# An antibody Fv against a Limosilactobacillus heavy metal-binding domain-containing protein

The starting design was an antibody Fv lying across the strands of its target, a heavy metal-binding domain-containing protein from Limosilactobacillus. All structures and binding outcomes here were predicted, with nothing measured.

Target: MEAVDEITLTTTEKIPENDYRIIGLVFGTATGEEKASAHEQAIKVLRDKAKRVGADVVVAMRFESTSSIVTAYGTAVKIVK

Starting design: VH: QVQLQESGPGLVKPSETLSLTCTVSGFSVSDYMLHWVRQAPGKGLEWLGVINTKELAYYNTPFTSRLTISVDTSKNQFSLKLSSVTAADTAVYYCARDRLQAFDHWGQGTLVTVSS VL: EIVLTQSPDFQSVTPKEKVTITCRASQSVGINLHWYQQKPDQSPKLLIKHISTLESGIPSRFSGSGSGTDFTLTINSLEAEDAATYYCQQSDDLPFTFGQGTKLEIK

Here is the predicted structure of the unmutated complex.
């Protein structure tokens, strides 16, 4: 089930006990008019984008918002073994 | 009052490094993503790269080997260095603030001419 | 990379008339489509963000519409001061990209 395999999001720049390589910056944007929380919807879009580029984790994640729009963004990374 | 202002040499010799600084006021460089955009004379806008609020930088593909964007929080500035320049790098260079993925404030721009 | 194609490249128009500029994206950009105005020898100025939201201080004769891949900037009653080059820009994915620009001149 896709919810069980969701990409890990963290606000920190490091993943404990792991090195990583940077894939790129990803964004999830949602409006405040939707029934679902705009933050939850922005996170859903962000995860979908990160999954599409092959990321294992999104690091340095932040929100930016107004009363009508929320953007979640962060760095999509691939864990290096 | 949100302001951005580019500064740096207006003339750079081929093969050398173009170095610019954007000084900002009215906000902290640590609170917003910040971009460099350029415009060759008579041409359109070209996005160069961005630095995020955690000082991680991302560059447009043609520039990944030559471009460095960095921030100096103590001076409330961020900078661009572009190495190995040619005449094709002659342009007006703008710094811009990102707010909700739009560029809501721009510097006035500074012309950099690469001349041999 | 996402390509934005504007139409027309150039238009000479009479004051008070309605002007429409289109921007087509090579793939969906969601709501992350913005419009900038650039007058000669000036930096770009944000007009419209997220398709249709007017930036503070921008006259109400400017409006934006569209969805997905097809977007429109409208100037409802053109003023002489609107002579400028207009750019659409997407910020849905890196690299951020701009349309090639539409230059408006006033007769």

Numbering is sequential along each chain. H: and L: mark the antibody's heavy and light chains, and target residues have no prefix.

H:Met33, H:Gln101, L:Leu94 and L:Phe96 gathered around Phe27. CDR-H3 also ran along Glu64 to Thr66, CDR-H2 reached Glu13, Leu25 and Arg62, and CDR-L3 formed salt bridges with Lys49 on a helix.

## 1. L:I31V

In CDR-L1, L:Ile31 rested against Thr29. Shortening it to valine was expected to leave affinity about the same, so the starting design remained the running best. Valine touched Thr29 and Thr31, suggesting that a smaller branched side chain served equally well.

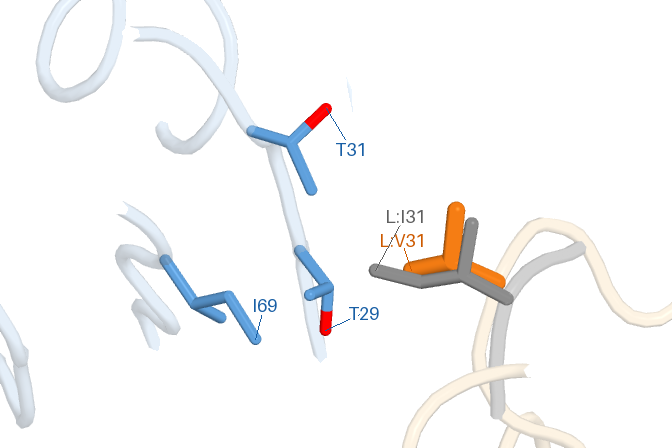
L:I31V is shown with the old side chain gray, the new one orange, and target residues Thr29, Thr31 and Ile69 blue. In every panel, a dashed line is a polar contact in that particular model; the text counts only contacts that most of the models share.

## 2. L:I31D

The same isoleucine beside Thr29 became aspartate. This mutant was expected to reduce affinity greatly and was set aside. It could not be placed reliably on the target. Since valine was tolerated, the likely problem was stripping water from a charged group where a nonpolar one had fitted.

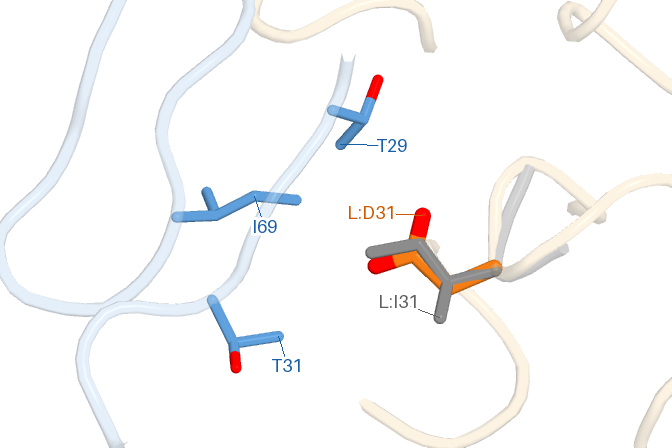
L:I31D is overlaid on the earlier pose beside Thr29, Thr31 and Ile69.

## 3. H:M33P

Proline replaced H:Met33, which lay against Phe27 and Tyr73 from CDR-H1. A large reduction in affinity was expected, and methionine stayed. No dependable binding arrangement emerged. Proline probably reached the aromatic rings poorly and may also have distorted the backbone.

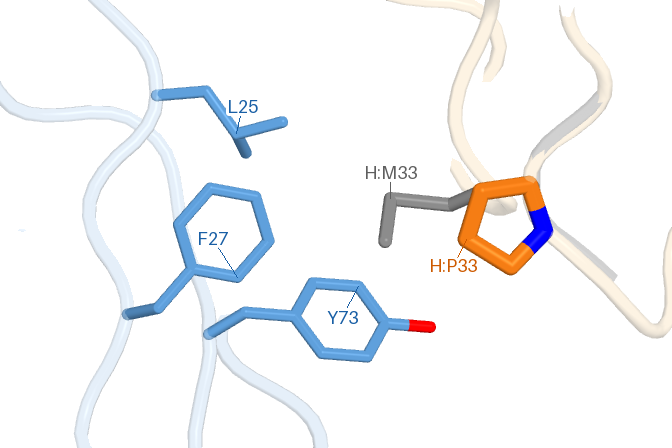
H:M33P is overlaid on the earlier pose near Leu25, Phe27 and Tyr73.

## 4. H:T53N

H:Thr53 of CDR-H2, which touched and hydrogen-bonded to Arg62, became asparagine. Expected affinity hardly moved, and the edit was not kept. Asparagine only grazed Arg62, and H:Tyr58 lost its hydrogen bond to Thr75, while H:Leu56 gained contact with Ile22 and Thr75. These shifts may have cancelled out.

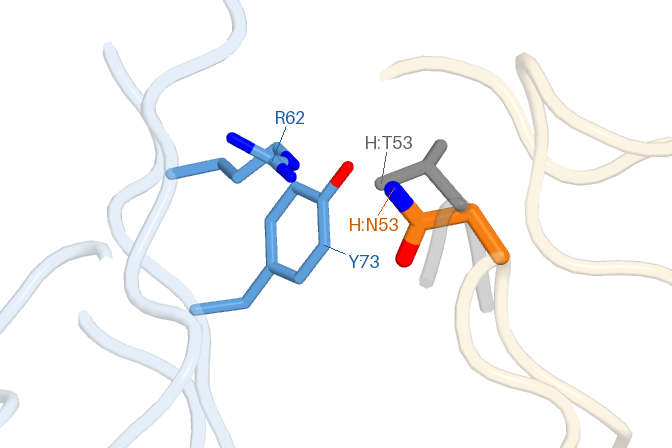
H:T53N appears with Arg62 and Tyr73.

## 5. H:D31K

Lysine reversed the charge of H:Asp31, a CDR-H1 residue without persistent target contact. No appreciable change in affinity was expected, so aspartate remained. Lysine found no steady partner either, which probably explained the indifference.

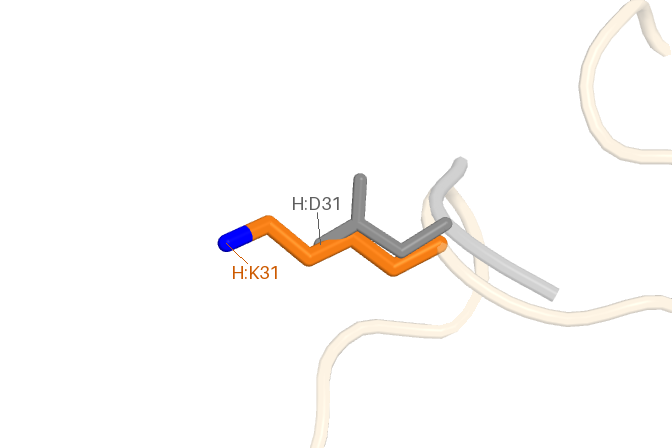
H:D31K is shown with no target residue near enough to draw.

## 6. H:L100R

In CDR-H3, H:Leu100 lay along Glu64, Ser65 and Thr66, with its backbone hydrogen-bonded to Glu64. Substituting arginine was expected to reduce affinity, and leucine was retained. The mutant's placement was uncertain. Although Glu64 offered an opposite charge, the site may have suited compact nonpolar packing better than a long, charged side chain.

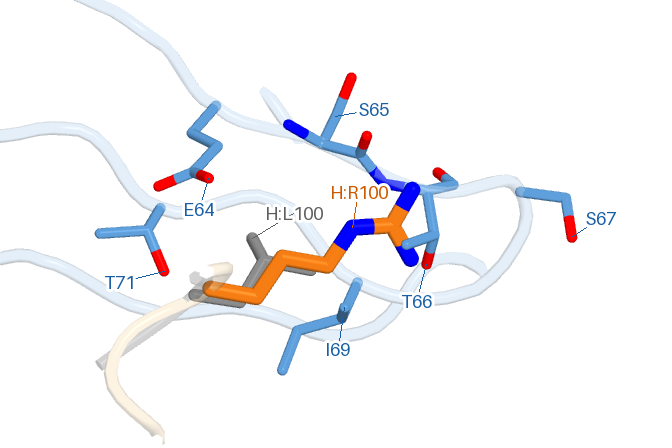
H:L100R is overlaid on the earlier pose among residues including Glu64, Ser65 and Thr66.

## 7. H:K54R

H:Lys54 of CDR-H2 touched Glu13 and Ala60 and formed a salt bridge with the former. With arginine there, expected affinity was essentially unchanged, and the running best stood. Arginine preserved the bridge but lost Ala60 and brought its charge near the similarly positive Arg62, apparently for no net benefit.

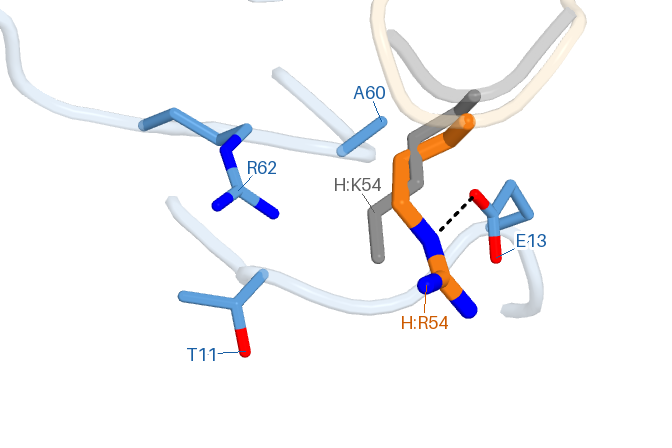
H:K54R appears with Thr11, Glu13, Ala60 and Arg62.

## 8. H:L100P

This mutant put proline in place of H:Leu100, alongside Glu64 to Thr66. It was expected to reduce affinity sharply and was discarded. Its contacts could not be assigned with confidence. Proline lacks a backbone amide hydrogen and restricts loop shape, so it may have disrupted both the bond to Glu64 and the neighboring packing.

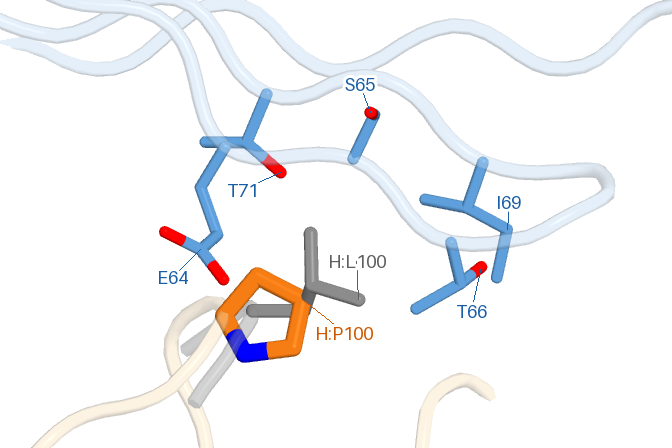
H:L100P is shown near Glu64, Ser65, Thr66, Ile69 and Thr71.

## 9. L:F96T

L:Phe96 in CDR-L3, which leaned on Phe27, became threonine. The edit was expected to reduce affinity and went no further. The predicted complex was unreliable, but a small polar side chain probably could not replace the broad contact between aromatic rings.

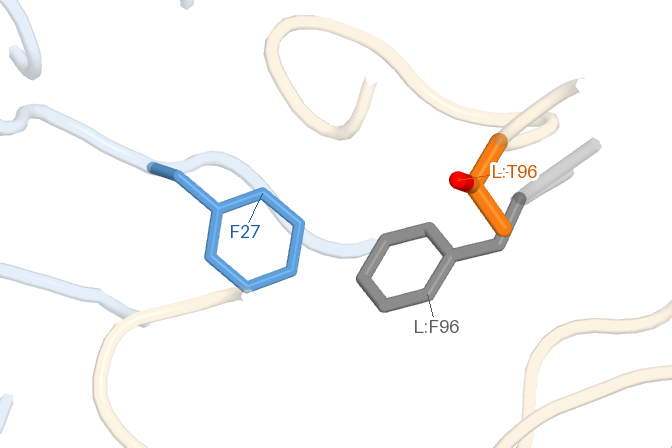
L:F96T appears beside Phe27.

## 10. H:R99A

H:Arg99 in CDR-H3 only brushed Glu64 and Thr66. Trimming it to alanine was expected to reduce affinity, so arginine stayed. No well-defined pose resulted, and arginine's faint contacts did not explain the loss. Its bulk may have supported the loop.

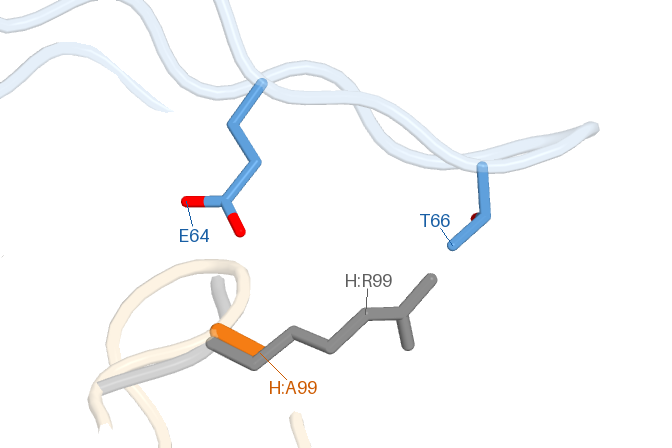
H:R99A is shown with Glu64 and Thr66.

## 11. H:M33L

H:Met33, the neighbor of Phe27 and Tyr73, was changed to leucine. This edit was expected to enhance affinity greatly, and the mutant became the running best.

Leucine kept the aromatic contacts and added Leu25. Elsewhere, H:Asp31 formed a salt bridge with Arg62, H:Asn52 hydrogen-bonded to Thr75, and H:Leu56 settled against Thr75, while H:Thr53 lost its hydrogen bond to Arg62. Branched and less flexible than methionine, yet free of proline's backbone constraint, leucine probably fitted this hydrophobic patch better and helped seat the nearby loops.

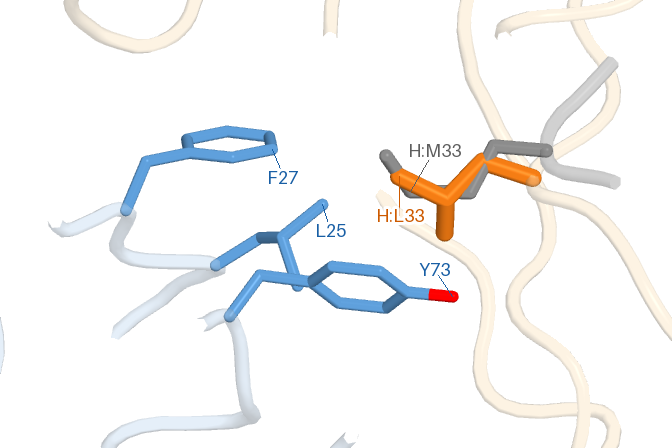
H:M33L appears with Leu25, Phe27 and Tyr73.

## 12. L:D93W

L:Asp93 of CDR-L3 had paired with Lys49 at the start but had no lasting contact in the running best. Replacing it with tryptophan was expected to enhance affinity, and the edit was carried forward with H:M33L. Tryptophan lay against Lys49, Arg52 and Val53. Its broad ring likely covered the valine and the hydrocarbon stems of the basic residues, which can offer packing surface despite their charged tips.

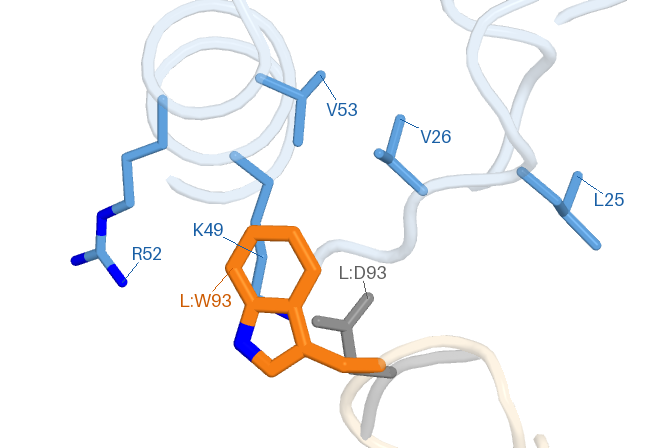
L:D93W is shown with Leu25, Val26, Lys49, Arg52 and Val53.

## 13. H:R99L

H:Arg99, now in glancing contact with Glu64, Ser65 and Thr66, became leucine. Affinity was expected to stay roughly level, and the edit was not adopted. Leucine merely skimmed Glu64. Together with the alanine mutant, made in an earlier background, this suggested that size mattered more than charge here.

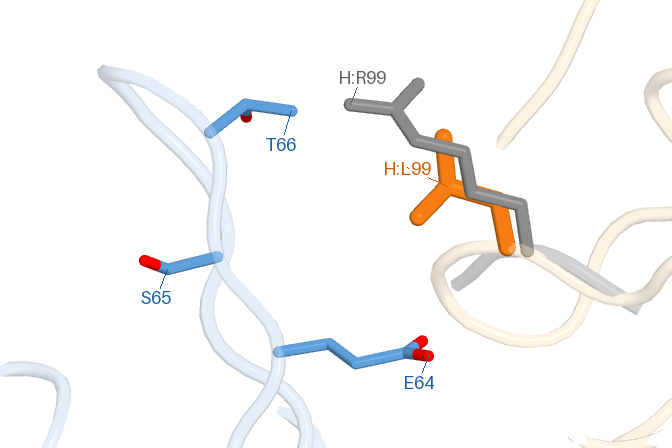
H:R99L appears near Glu64, Ser65 and Thr66.

## 14. L:W93N

Asparagine replaced L:Trp93, which covered Lys49, Arg52 and Val53. Reduced affinity was expected, so tryptophan was kept. Asparagine reached only Lys49, supporting the inference that this helical surface favored a large ring over a short polar group.

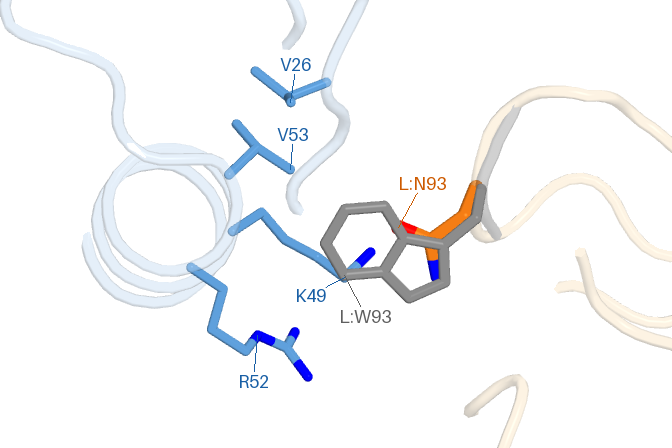
L:W93N is shown with Val26, Lys49, Arg52 and Val53.

## 15. H:Y32N

H:Tyr32 in CDR-H1 scarcely reached Glu64. Exchanging it for asparagine made little difference to expected affinity, leaving the running best in place. Asparagine hydrogen-bonded to Glu64, the H:Asp31 backbone bonded to Arg62, and H:Leu56 met Ile22. The added contacts did not explain the flat outcome, though new hydrogen bonds often just replace bonds to water.

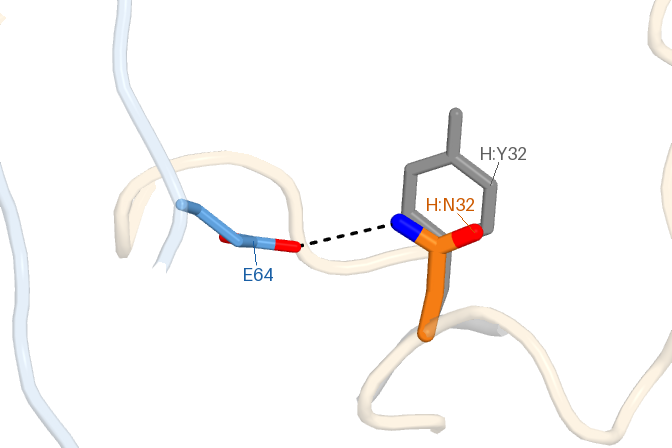
H:Y32N appears beside Glu64.

## 16. H:Y58S

In CDR-H2, H:Tyr58 spread over Ile22, Gly24, Leu25 and Thr75 and hydrogen-bonded to Thr75. Changing it to serine was expected to enhance affinity, and this mutant became the running best. Serine hydrogen-bonded to the Leu25 backbone, while H:Val50 gained contact with Leu25, and H:Leu56 with Glu13 and Ile22. Removing the ring may have let these neighbors approach more closely.

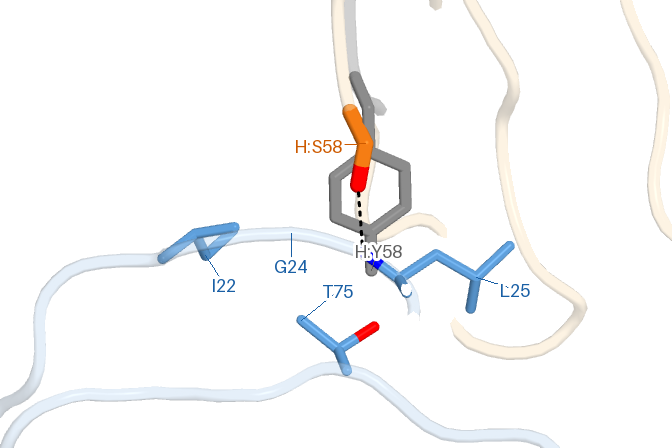
H:Y58S is shown with Ile22, Gly24, Leu25 and Thr75.

## The resulting design and the target's preferences

The best design overall combined H:M33L, L:D93W and H:Y58S, which together were expected to enhance affinity greatly over the start. Its interface was predicted with confidence.

Final design: VH: QVQLQESGPGLVKPSETLSLTCTVSGFSVSDYLLHWVRQAPGKGLEWLGVINTKELASYNTPFTSRLTISVDTSKNQFSLKLSSVTAADTAVYYCARDRLQAFDHWGQGTLVTVSS VL: EIVLTQSPDFQSVTPKEKVTITCRASQSVGINLHWYQQKPDQSPKLLIKHISTLESGIPSRFSGSGSGTDFTLTINSLEAEDAATYYCQQSDWLPFTFGQGTKLEIK

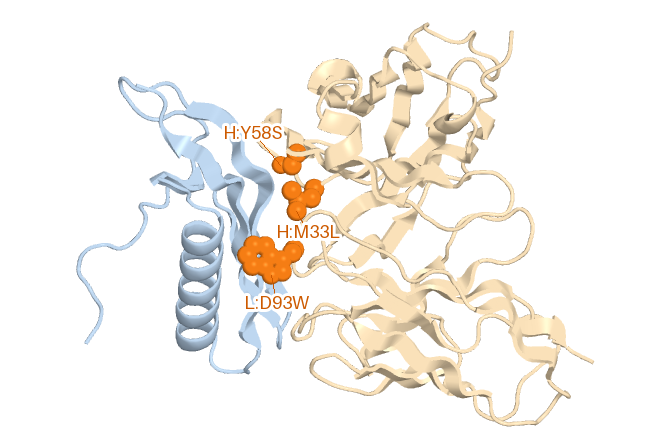
The whole final complex is shown with the target pale blue, the binder pale orange, and side chains that differ from the start as orange spheres.

The predictions favored a hydrophobic center on Leu25, Phe27 and Tyr73, with leucine at H:33 and an aromatic ring at L:96. Around it, they preferred tryptophan at L:93 against the helix, a small hydrogen-bonding serine at H:58 beside the Leu25 backbone, and leucine at H:100 along Glu64 to Thr66. A branched nonpolar residue suited L:31, and H:99 appeared to need bulk more than charge. H:Gln101, L:Asn32 and L:Asp92 supplied polar contacts but were never varied.

The changes tried at H:31, H:32, H:53 and H:54 offered no predicted advantage. The substitutions to avoid, according to the predictions, were proline at H:33 or H:100, aspartate at L:31, arginine at H:100, and small side chains at L:93, L:96 or H:99.